Tuning an antibody against a ParE-like toxin domain

The target, a ParE-like toxin domain-containing protein from Xenorhabdus: MMICHSRTPEKIMSKAKMQLNRFKQGERISRKVKCTGKQKGAYSTLKINVGAFWRLLSRDAGKNWELMTHERYNKEILK

The starting antibody Fv: VH: EVQLVQSGPELKKPGASVKVSCKASGYTFTYSLMNWVRQAPGQGLEWMGWINPDTGEPTYADDFKGRFVFSLDTSVSTAYLQISSLKAEDTAVYYCERDDENSNWGQGTLVTVSS VL: DIQVTQSPSSLSASVGDRVTITCITSTDVDYYLNWYQQKPGKVPKLLISGYHRLQPGVPSRFSGSGSGTDFTLTISSLQPEDVATYYCLQDLSTPETFGQGTKVEIK

Predicted complex (target, then binder):
Amino acid sequence: MMICHSRTPEKIMSKAKMQLNRFKQGERISRKVKCTGKQKGAYSTLKINVGAFWRLLSRDAGKNWELMTHERYNKEILK
Amino acid sequence: EVQLVQSGPELKKPGASVKVSCKASGYTFTYSLMNWVRQAPGQGLEWMGWINPDTGEPTYADDFKGRFVFSLDTSVSTAYLQISSLKAEDTAVYYCERDDENSNWGQGTLVTVSS
Amino acid sequence: DIQVTQSPSSLSASVGDRVTITCITSTDVDYYLNWYQQKPGKVPKLLISGYHRLQPGVPSRFSGSGSGTDFTLTISSLQPEDVATYYCLQDLSTPETFGQGTKVEIK
């Protein structure tokens, strides 16, 4: 399941769905992310790139995803 | 190096069909949407739509719903634009464009429709 | 559909002049406006993506500003190689919409 902001471009949403489809098919496009802030379980956190400026972040090993800008992603992984 | 190489110019009569090809190289074809853009002689750019190479599903601007068909052959990393029932007003240069942060354009294909 | 109105339709300026091109959208497109350059006889080229992100290799005399409905492309010091038609494009929602273009010439 994917959550996104209401002001996300339609083409970015399409690209994000393409990336999630590839992930669900078993392609190795995700990276494990170590959260450096207050959150435990850093290895259950995954990212998928959506071009250069967008990211998909999962905090539950790929069950649920949030689509966000690269800038917001950088802030989120520090928490 | 990313390249989009389009098929050569076409001269057609009204009522005919044409199929323009756009062969992609230098990137994974299924990772980027492919736009089609029209430019009639002496006119501006007009977005026709895109095709999603992961699903094969096209999205068309309203003026291009009907006689214009986007398609793919992913085995050869090629996108196609087919125009049926050609009209004189279809005379234009047709571009494919990789929808990417750095953008990549084909060289354009002139389609001329003349009696 | 989102209408994009570009102005002026054409302009003529001297080398070294500051040139400003404006795009106005019928609804708020946030920051999702791009600028393209098409030199005579050439294919279009992306100059600026998003509201201000200059593409690699584009000279620093080009800049983009604005947000929402009002956007501006600025050439701080016009050069002979900048003779082209410039287009804006909104890409927030489909159908994506180009402005009509601005033809820039040297006096």
């Amino acid at each position: 399941m994917m959550i996104c902001h209401s002001r996300t471009p339609e083409k970015i949403m399409s690209k994000a769905k393409m990336q999630l489809n590839r992930f669900k098919q078993g392609e190795r496009i995700s990276r494990k992310v170590k959260c450096t802030g207050k959150q435990k379980g850093a290895y259950s956190t995954l990212k998928i790139n959506v071009g250069a400026f967008w990211r998909l972040l999962s905090r539950d090993a790929g069950k649920n995803w949030e689509l966000m800008t690269h800038e917001r992603y950088n802030k989120e992984i520090l928490k | 190096e990313v390249q989009l190489v389009q098929s050569g110019p076409e001269l057609k009569k009204p009522g005919a069909s044409v199929k323009v090809s756009c062969k992609a190289s230098g990137y994974t074809f299924t990772y980027s949407l492919m736009n089609w853009v029209r430019q009639a002689p002496g006119q501006g750019l007009e977005w026709m739509g895109w095709i999603n190479p992961d699903t094969g599903e096209p999205t068309y601007a309203d003026d291009f719903k009907g006689r214009f068909v986007f398609s793919l052959d992913t085995s050869v990393s090629t996108a196609y634009l087919q125009i049926s029932s050609l009209k004189a007003e279809d005379t234009a240069v047709y571009y494919c464009e990789r929808d990417d942060e750095n953008s990549n354009w084909g060289q354009g294909t002139l389609v001329t429709v003349s009696s | 559909d989102i209408q994009v109105t570009q102005s002026p339709s054409s302009l003529s300026a001297s080398v070294g002049d500051r040139v400003t091109i404006t795009c106005i959208t019928s609804t708020d497109v946030d920051y999702y406006l791009n600028w393209y350059q098409q030199k005579p006889g050439k294919v279009p080229k992306l100059l600026i993506s998003g509201y201000h992100r200059l593409q690699p290799g584009v000279p620093s005399r080009f800049s983009g500003s604005g947000s929402g409905t009002d956007f501006t492309l600025t050439i701080s010091s016009l050069q002979p190689e900048d003779v082209a038609t410039y287009y804006c494009l909104q890409d927030l929602s489909t159908p994506e919409t180009f402005g009509q273009g601005t033809k820039v010439e040297i006096k």

The site spans a helical stretch from Glu10 to Arg22, the nearby Arg7 and Pro9, and a largely nonpolar patch from Gly51 to Trp54. Antibody residues are always marked heavy or light and numbered sequentially along each chain; unmarked residues belong to the target. All structures and binding outcomes here come from prediction, with nothing measured. Each trial is compared with the parent sequence, the best design up to that point.

1. Q: What do heavy D99A and light S93V do? A: The variant ranks far lower, and no reliable complex is predicted. Heavy Asp99, in CDR-H3, forms salt bridges with Lys11 and Lys15, which alanine cannot make. Light Ser93 only grazes Glu10, so the lost charge is the likelier cause.

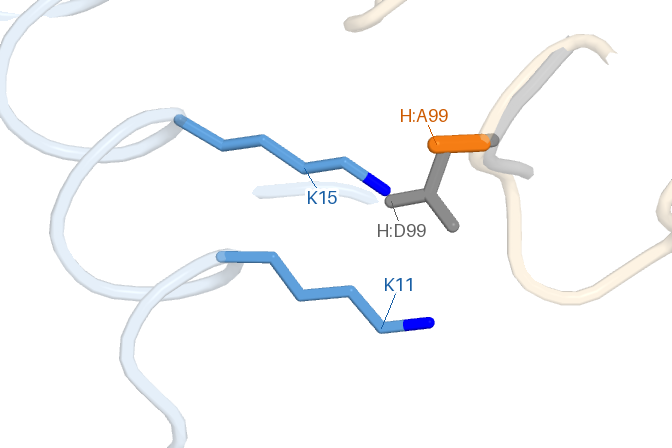
Heavy D99A laid onto the parent's pose near Lys11 and Lys15, with the old side chain gray, the new one orange and target residues blue. These views use one predicted model apiece and draw its polar contacts as dashes; the text counts only contacts that most of the models share.

2. Q: How do heavy D54G and light R53Y fare? A: The rank is about the same, so the parent stays. Glycine gives up most of the contact heavy Asp54 has with Met18, while light Tyr53 rests against Phe53 as the arginine does. Neither original side chain seems essential.

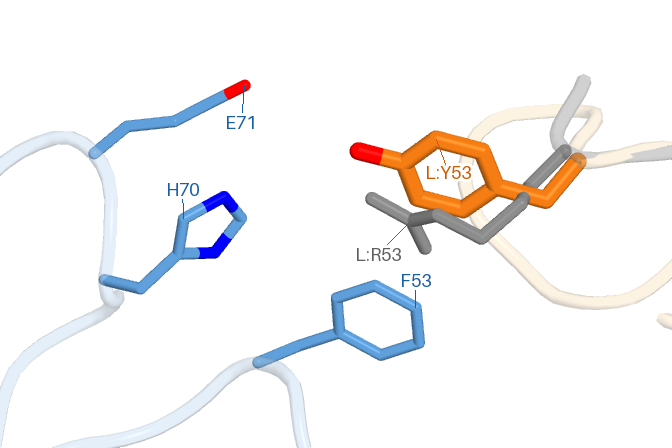
Light R53Y beside Phe53, His70 and Glu71.

3. Q: What if light R53Y comes with heavy Y31S? A: The predicted effect is neutral, and neither is kept. Heavy Tyr31, in CDR-H1, leans on Arg22, whereas the small serine just brushes Arg22 and Met18. Light Tyr53 again meets Phe53. The ring at heavy 31 appears dispensable here.

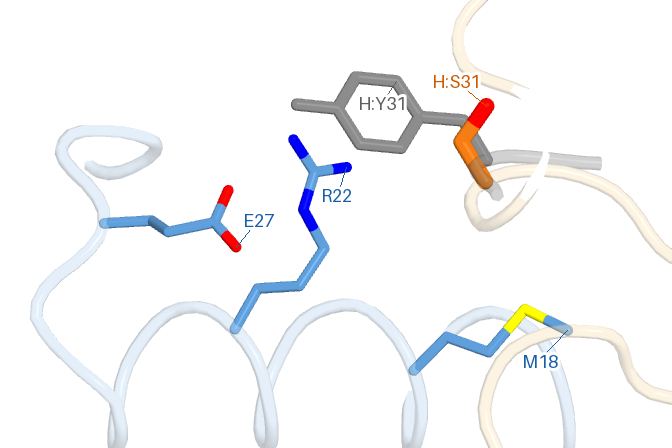
Heavy Y31S near Met18, Arg22 and Glu27.

4. Q: And heavy Y31H with heavy S32A? A: This pair ranks higher and becomes the parent sequence. Histidine keeps the Arg22 contact, and alanine, like serine, scarcely reaches Met18. Farther away, light Tyr31 gains contact with Phe53 and light Tyr32 a hydrogen bond to Trp54, while polar links to Arg7, Glu10 and Lys15 disappear. These mixed shifts do not clearly explain the gain.

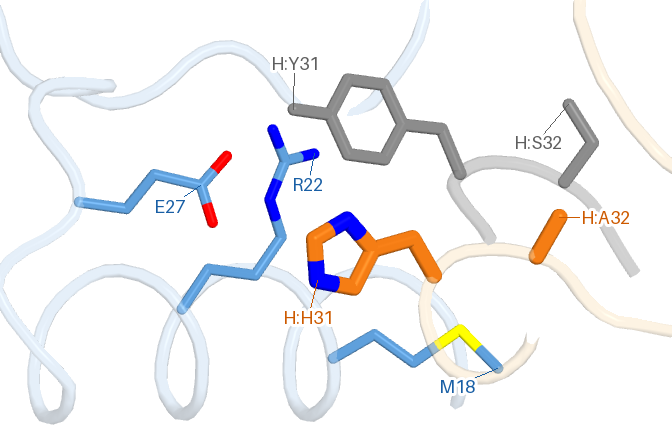
Heavy Y31H and S32A with Met18, Arg22 and Glu27.

5. Q: What comes of heavy T59V and light E96D? A: They are level with the parent by the score and are dropped. Valine sits more closely against Glu10 than threonine does, and the shorter acid at light 96 still pairs with Lys11. However, light Asp91 loses its salt bridge to Lys11 and light Thr94 its side-chain hydrogen bond to Glu10, so gains and losses may cancel.

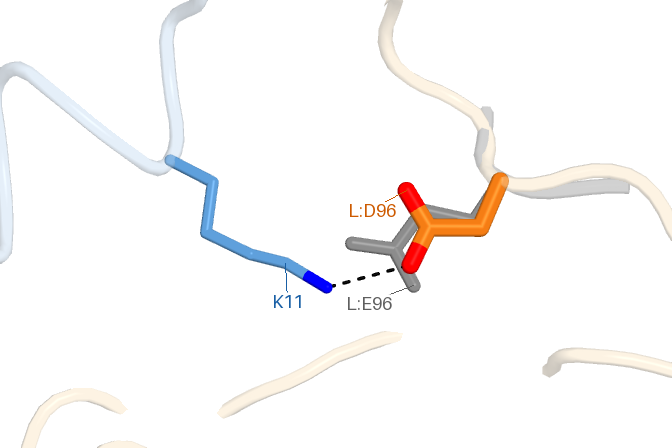
Light E96D next to Lys11.

6. Q: How does the design respond to heavy A32M and heavy D99W? A: The predicted effect is strongly negative, with no dependable binding pose. Tryptophan puts a large neutral ring where heavy Asp99 pairs with Lys11 and Lys15, probably sacrificing both charge and fit. Methionine adds bulk near Met18 and may contribute.

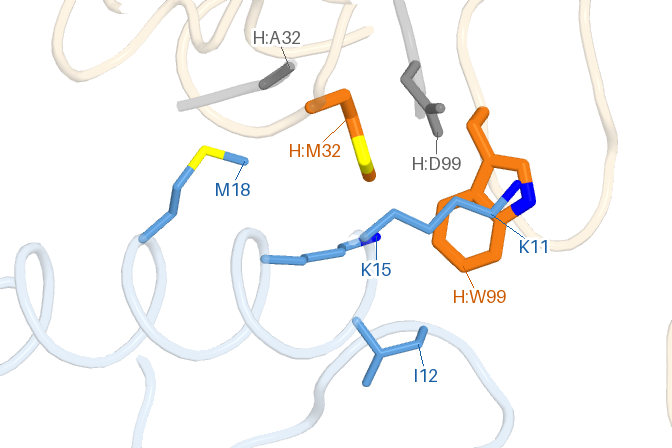
Heavy D99W and A32M among Lys11, Ile12, Lys15 and Met18.

7. Q: What about light G50W and light L92V? A: The rank hardly moves, and the parent stands. Tryptophan makes a contact with Phe53 that glycine only approaches, but light Tyr31 loses its own. The shorter valine also retreats from Pro9. The new ring seems to trade one contact for another.

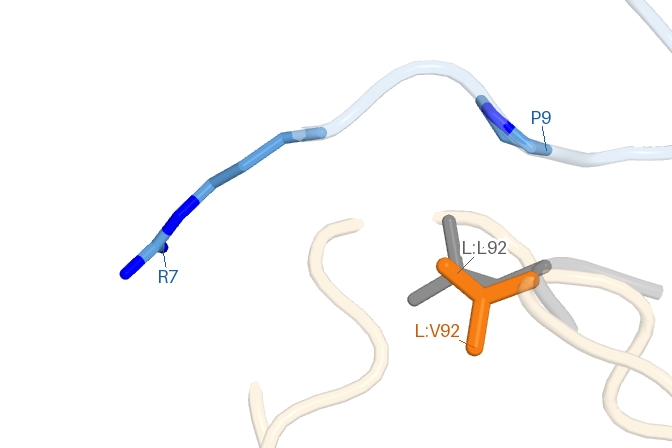
Light L92V near Arg7 and Pro9.

8. Q: Where do heavy L33I and light R53L leave things? A: About even by the score, so neither is adopted. At heavy 33, the branched isomer shifts contact from Ser14 and Met18 to Lys11 and Lys15. Light 53 moves from Ala52 to Phe53, and heavy Glu101 loses its hydrogen bond to the Ala52 backbone. Both sites apparently accept these aliphatic side chains.

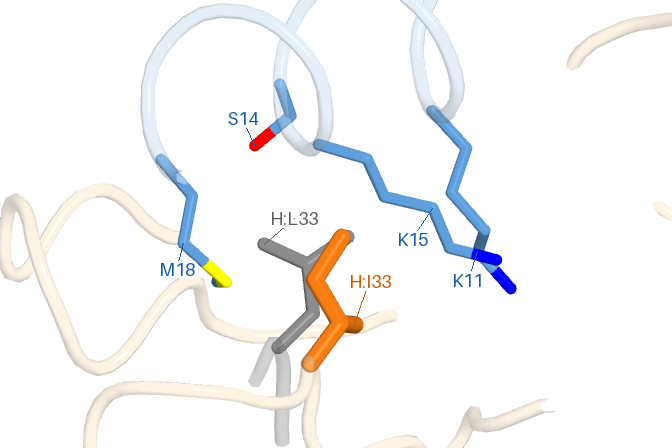
Heavy L33I facing Lys11, Ser14, Lys15 and Met18.

9. Q: What follows from heavy W50D and heavy D99Q? A: The variant is far inferior by the score and yields no trustworthy complex. Heavy Trp50, in CDR-H2, lies against Glu10 and Lys11; aspartate removes that broad surface and could repel Glu10. Glutamine cannot preserve the salt bridges at heavy 99. Either change could be responsible.

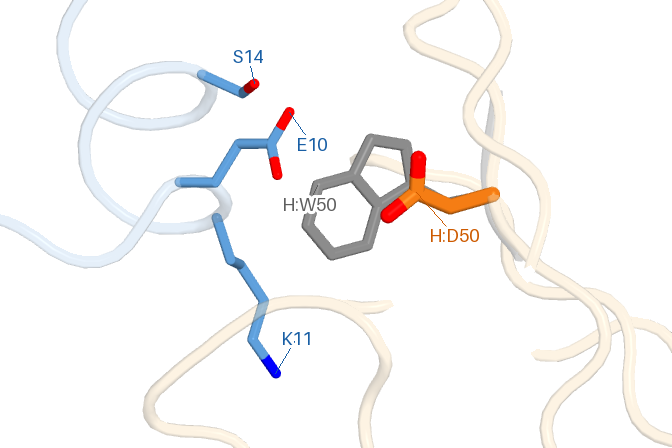
Heavy W50D laid onto the parent's pose near Glu10, Lys11 and Ser14.

10. Q: What happens with heavy P53V and light E96D? A: The pair ranks lower and is discarded. Valine, like proline, only skims Met18. Light Asp96 keeps the Lys11 salt bridge, while light Asp91 loses its own, as in the neutral trial 5. The contacts offer no clear explanation, though proline may help hold CDR-H2 in shape.

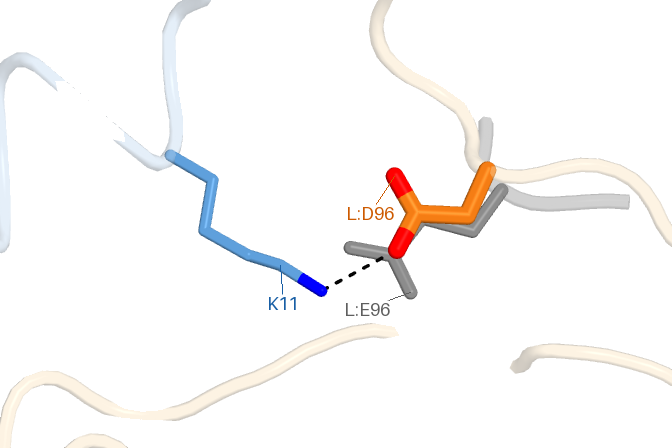
Light E96D and its neighbor Lys11.

11. Q: How do light Y31F and light L92R compare? A: They are superior by the score, and both enter the parent sequence. Phenylalanine stays against Phe53 but lacks the hydroxyl that bonds to Glu71. Arginine, in CDR-L3, lies along Pro9 as leucine does, presumably using its hydrocarbon stem. No new contact accounts for the improvement, and neither mutation can be credited alone.

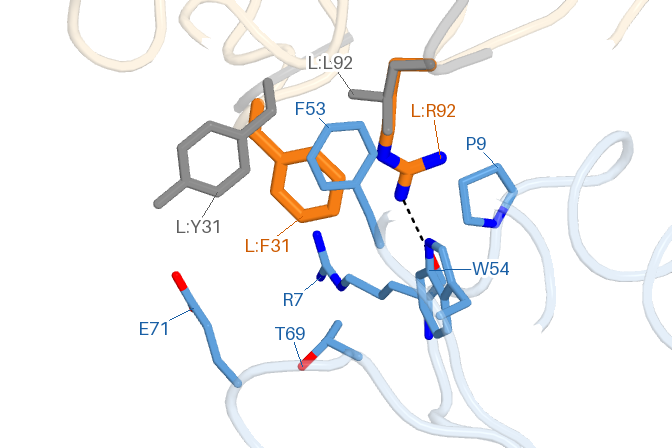
Light Y31F and L92R with Arg7, Pro9, Phe53, Trp54, Thr69 and Glu71.

12. Q: What do light F31L and light D91P bring? A: No appreciable change in rank, and the parent is retained. Leucine still covers Phe53, suggesting that a nonpolar side chain suffices. Proline abandons the salt bridge from light 91 to Lys11, but heavy Asn35 gains a hydrogen bond to that lysine, perhaps compensating.

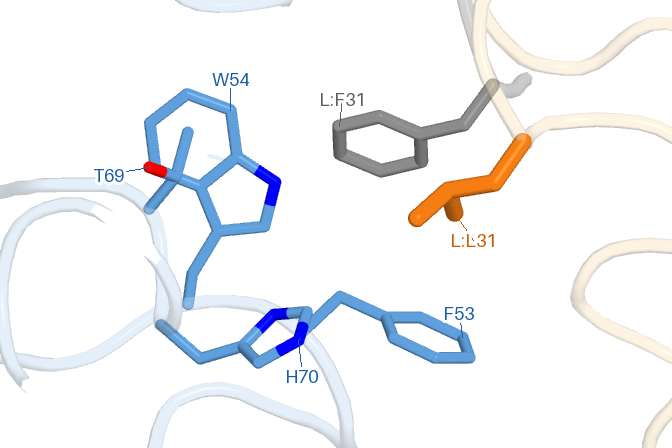
Light F31L near Phe53, Trp54, Thr69 and His70.

13. Q: And heavy H31Q together with light R92M? A: The predicted effect is negative, so both are set aside. Glutamine maintains contact with Arg22, but methionine only brushes Arg7, Pro9 and Glu10, and heavy Pro53 slips off Met18. Looser packing might matter, although similar losses occur in neutral trials too.

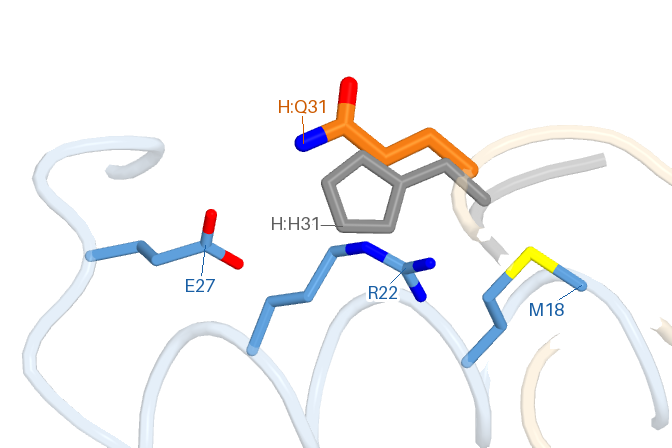
Heavy H31Q beside Met18, Arg22 and Glu27.

14. Q: What results from heavy D99E and light Y32W? A: This variant ranks much lower, and its docking is unreliable. Glutamate keeps the charge but reaches farther, possibly spoiling the fit to Lys11 and Lys15. Light Tyr32, in CDR-L1, nestles against Pro9 and Trp54, where tryptophan may be too bulky. The two effects cannot be separated.

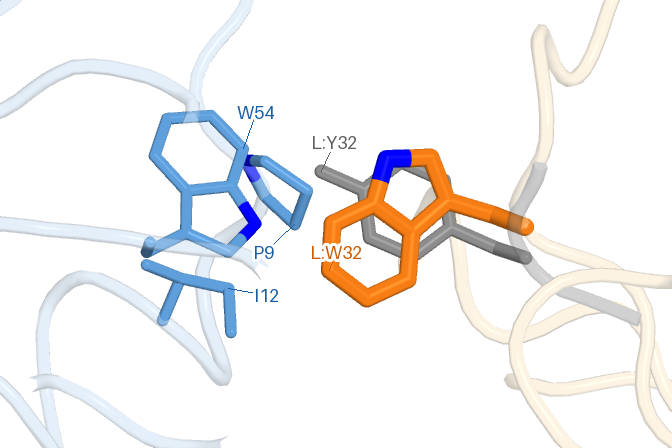
Light Y32W with Pro9, Ile12 and Trp54.

15. Q: How do heavy E101L and light D91F perform? A: The predicted effect is negligible, leaving the parent in place. Leucine keeps contact with Gly51 and Ala52 without glutamate's hydrogen bond to the backbone. Phenylalanine forfeits the Lys11 salt bridge, and heavy Asn35 again steps in. Light Arg92 shifts from Pro9 to the like-charged Arg7. Neither acid looks indispensable.

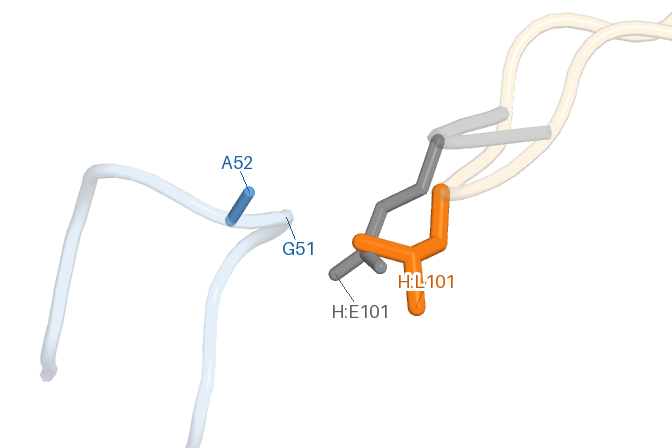
Heavy E101L against Gly51 and Ala52.

16. Q: What is the effect of heavy N52Y and light F31N? A: Strongly negative in the prediction, with no credible pose. Heavy Asn52 sits just off Ser14 and Met18, where a tyrosine could crowd the helix. Asparagine at light 31 replaces the nonpolar partner of Phe53 with a small polar one. Either could undo the fit.

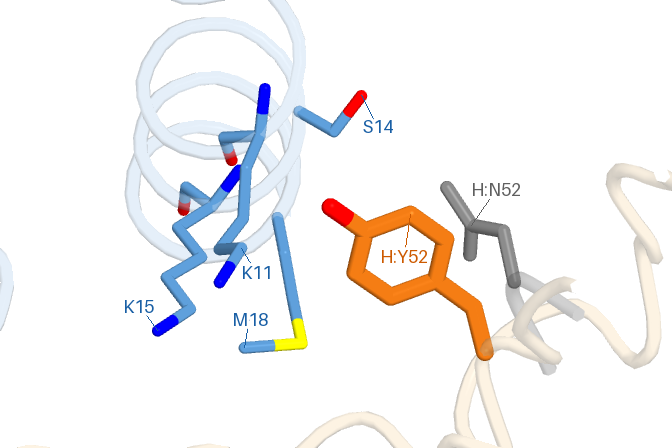
Heavy N52Y near Lys11, Ser14, Lys15 and Met18.

17. Q: What about heavy H31Y with heavy L33I? A: The rank is essentially unchanged, and neither is carried forward. The restored tyrosine touches Arg22 and adds a hydrogen bond to Glu27. Isoleucine keeps Lys11, Lys15 and Met18 but misses Ser14, and light Asp91 lets go of Lys11. This hints that histidine alone does not explain trial 4.

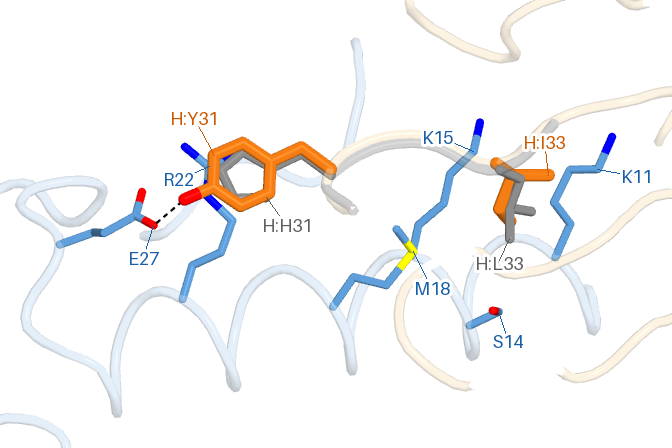
Heavy L33I and H31Y with Lys11, Ser14, Lys15, Met18, Arg22 and Glu27.

18. Q: How do heavy T59H and light Y32M turn out? A: They rank higher and join the parent sequence. Histidine hydrogen-bonds to Glu10, which threonine hardly reaches. Flexible methionine loses tyrosine's hydrogen bond to Trp54 but touches Ile12 as well as Pro9 and Trp54. Heavy Asn35 and Asn52 gain bonds to Lys11 and Ser14, while light Asp91 leaves Lys11. Both mutations plausibly help, though neither is tested alone.

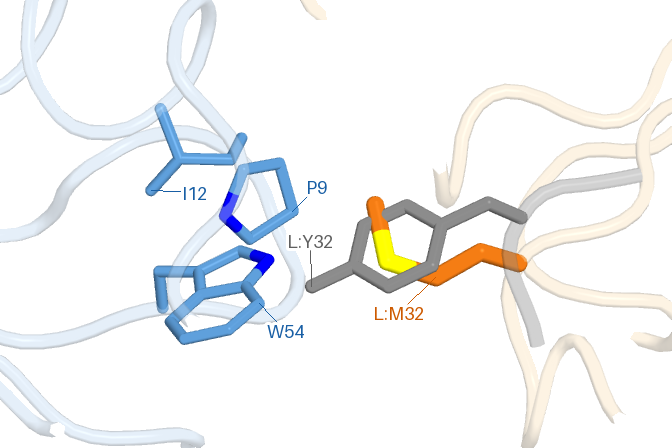
Light Y32M among Pro9, Ile12 and Trp54.

The best design carries heavy Y31H, S32A and T59H with light Y31F, Y32M and L92R. It ranks far higher than the start, and its interface is predicted with confidence.

Its sequence: VH: EVQLVQSGPELKKPGASVKVSCKASGYTFTHALMNWVRQAPGQGLEWMGWINPDTGEPHYADDFKGRFVFSLDTSVSTAYLQISSLKAEDTAVYYCERDDENSNWGQGTLVTVSS VL: DIQVTQSPSSLSASVGDRVTITCITSTDVDFMLNWYQQKPGKVPKLLISGYHRLQPGVPSRFSGSGSGTDFTLTISSLQPEDVATYYCLQDRSTPETFGQGTKVEIK

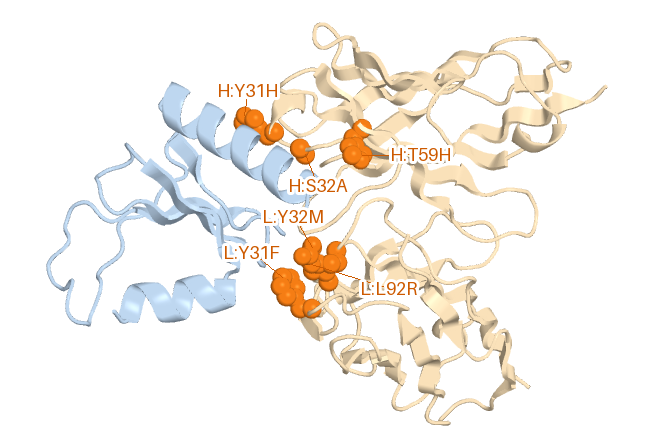
The final complex, with the target pale blue, the antibody pale orange and side chains that differ from the start as orange spheres.

What does this target want? The predictions favor acids facing its helical lysines: heavy Asp99 for Lys11 and Lys15, and glutamate or aspartate at light 96 for Lys11. Around them, heavy Trp50 and an aliphatic heavy 33 supply packing, while heavy Asn35, Asn52 and His59 offer hydrogen bonds to Lys11, Ser14 and Glu10.

On the light chain, they favor a nonpolar residue at 31 against Phe53 and methionine at 32 among Pro9, Ile12 and Trp54. Light Arg92 ends up hydrogen-bonded to the Arg7 backbone. Light 53, light 91 and heavy 101 appear more forgiving.

Above all, the predictions argue against replacing heavy Asp99: every variant that does so loses its pose, even with glutamate, although each carries a second mutation. With the same caveat, avoid aspartate at heavy 50, large rings at heavy 52, tryptophan at light 32 and a small polar residue at light 31.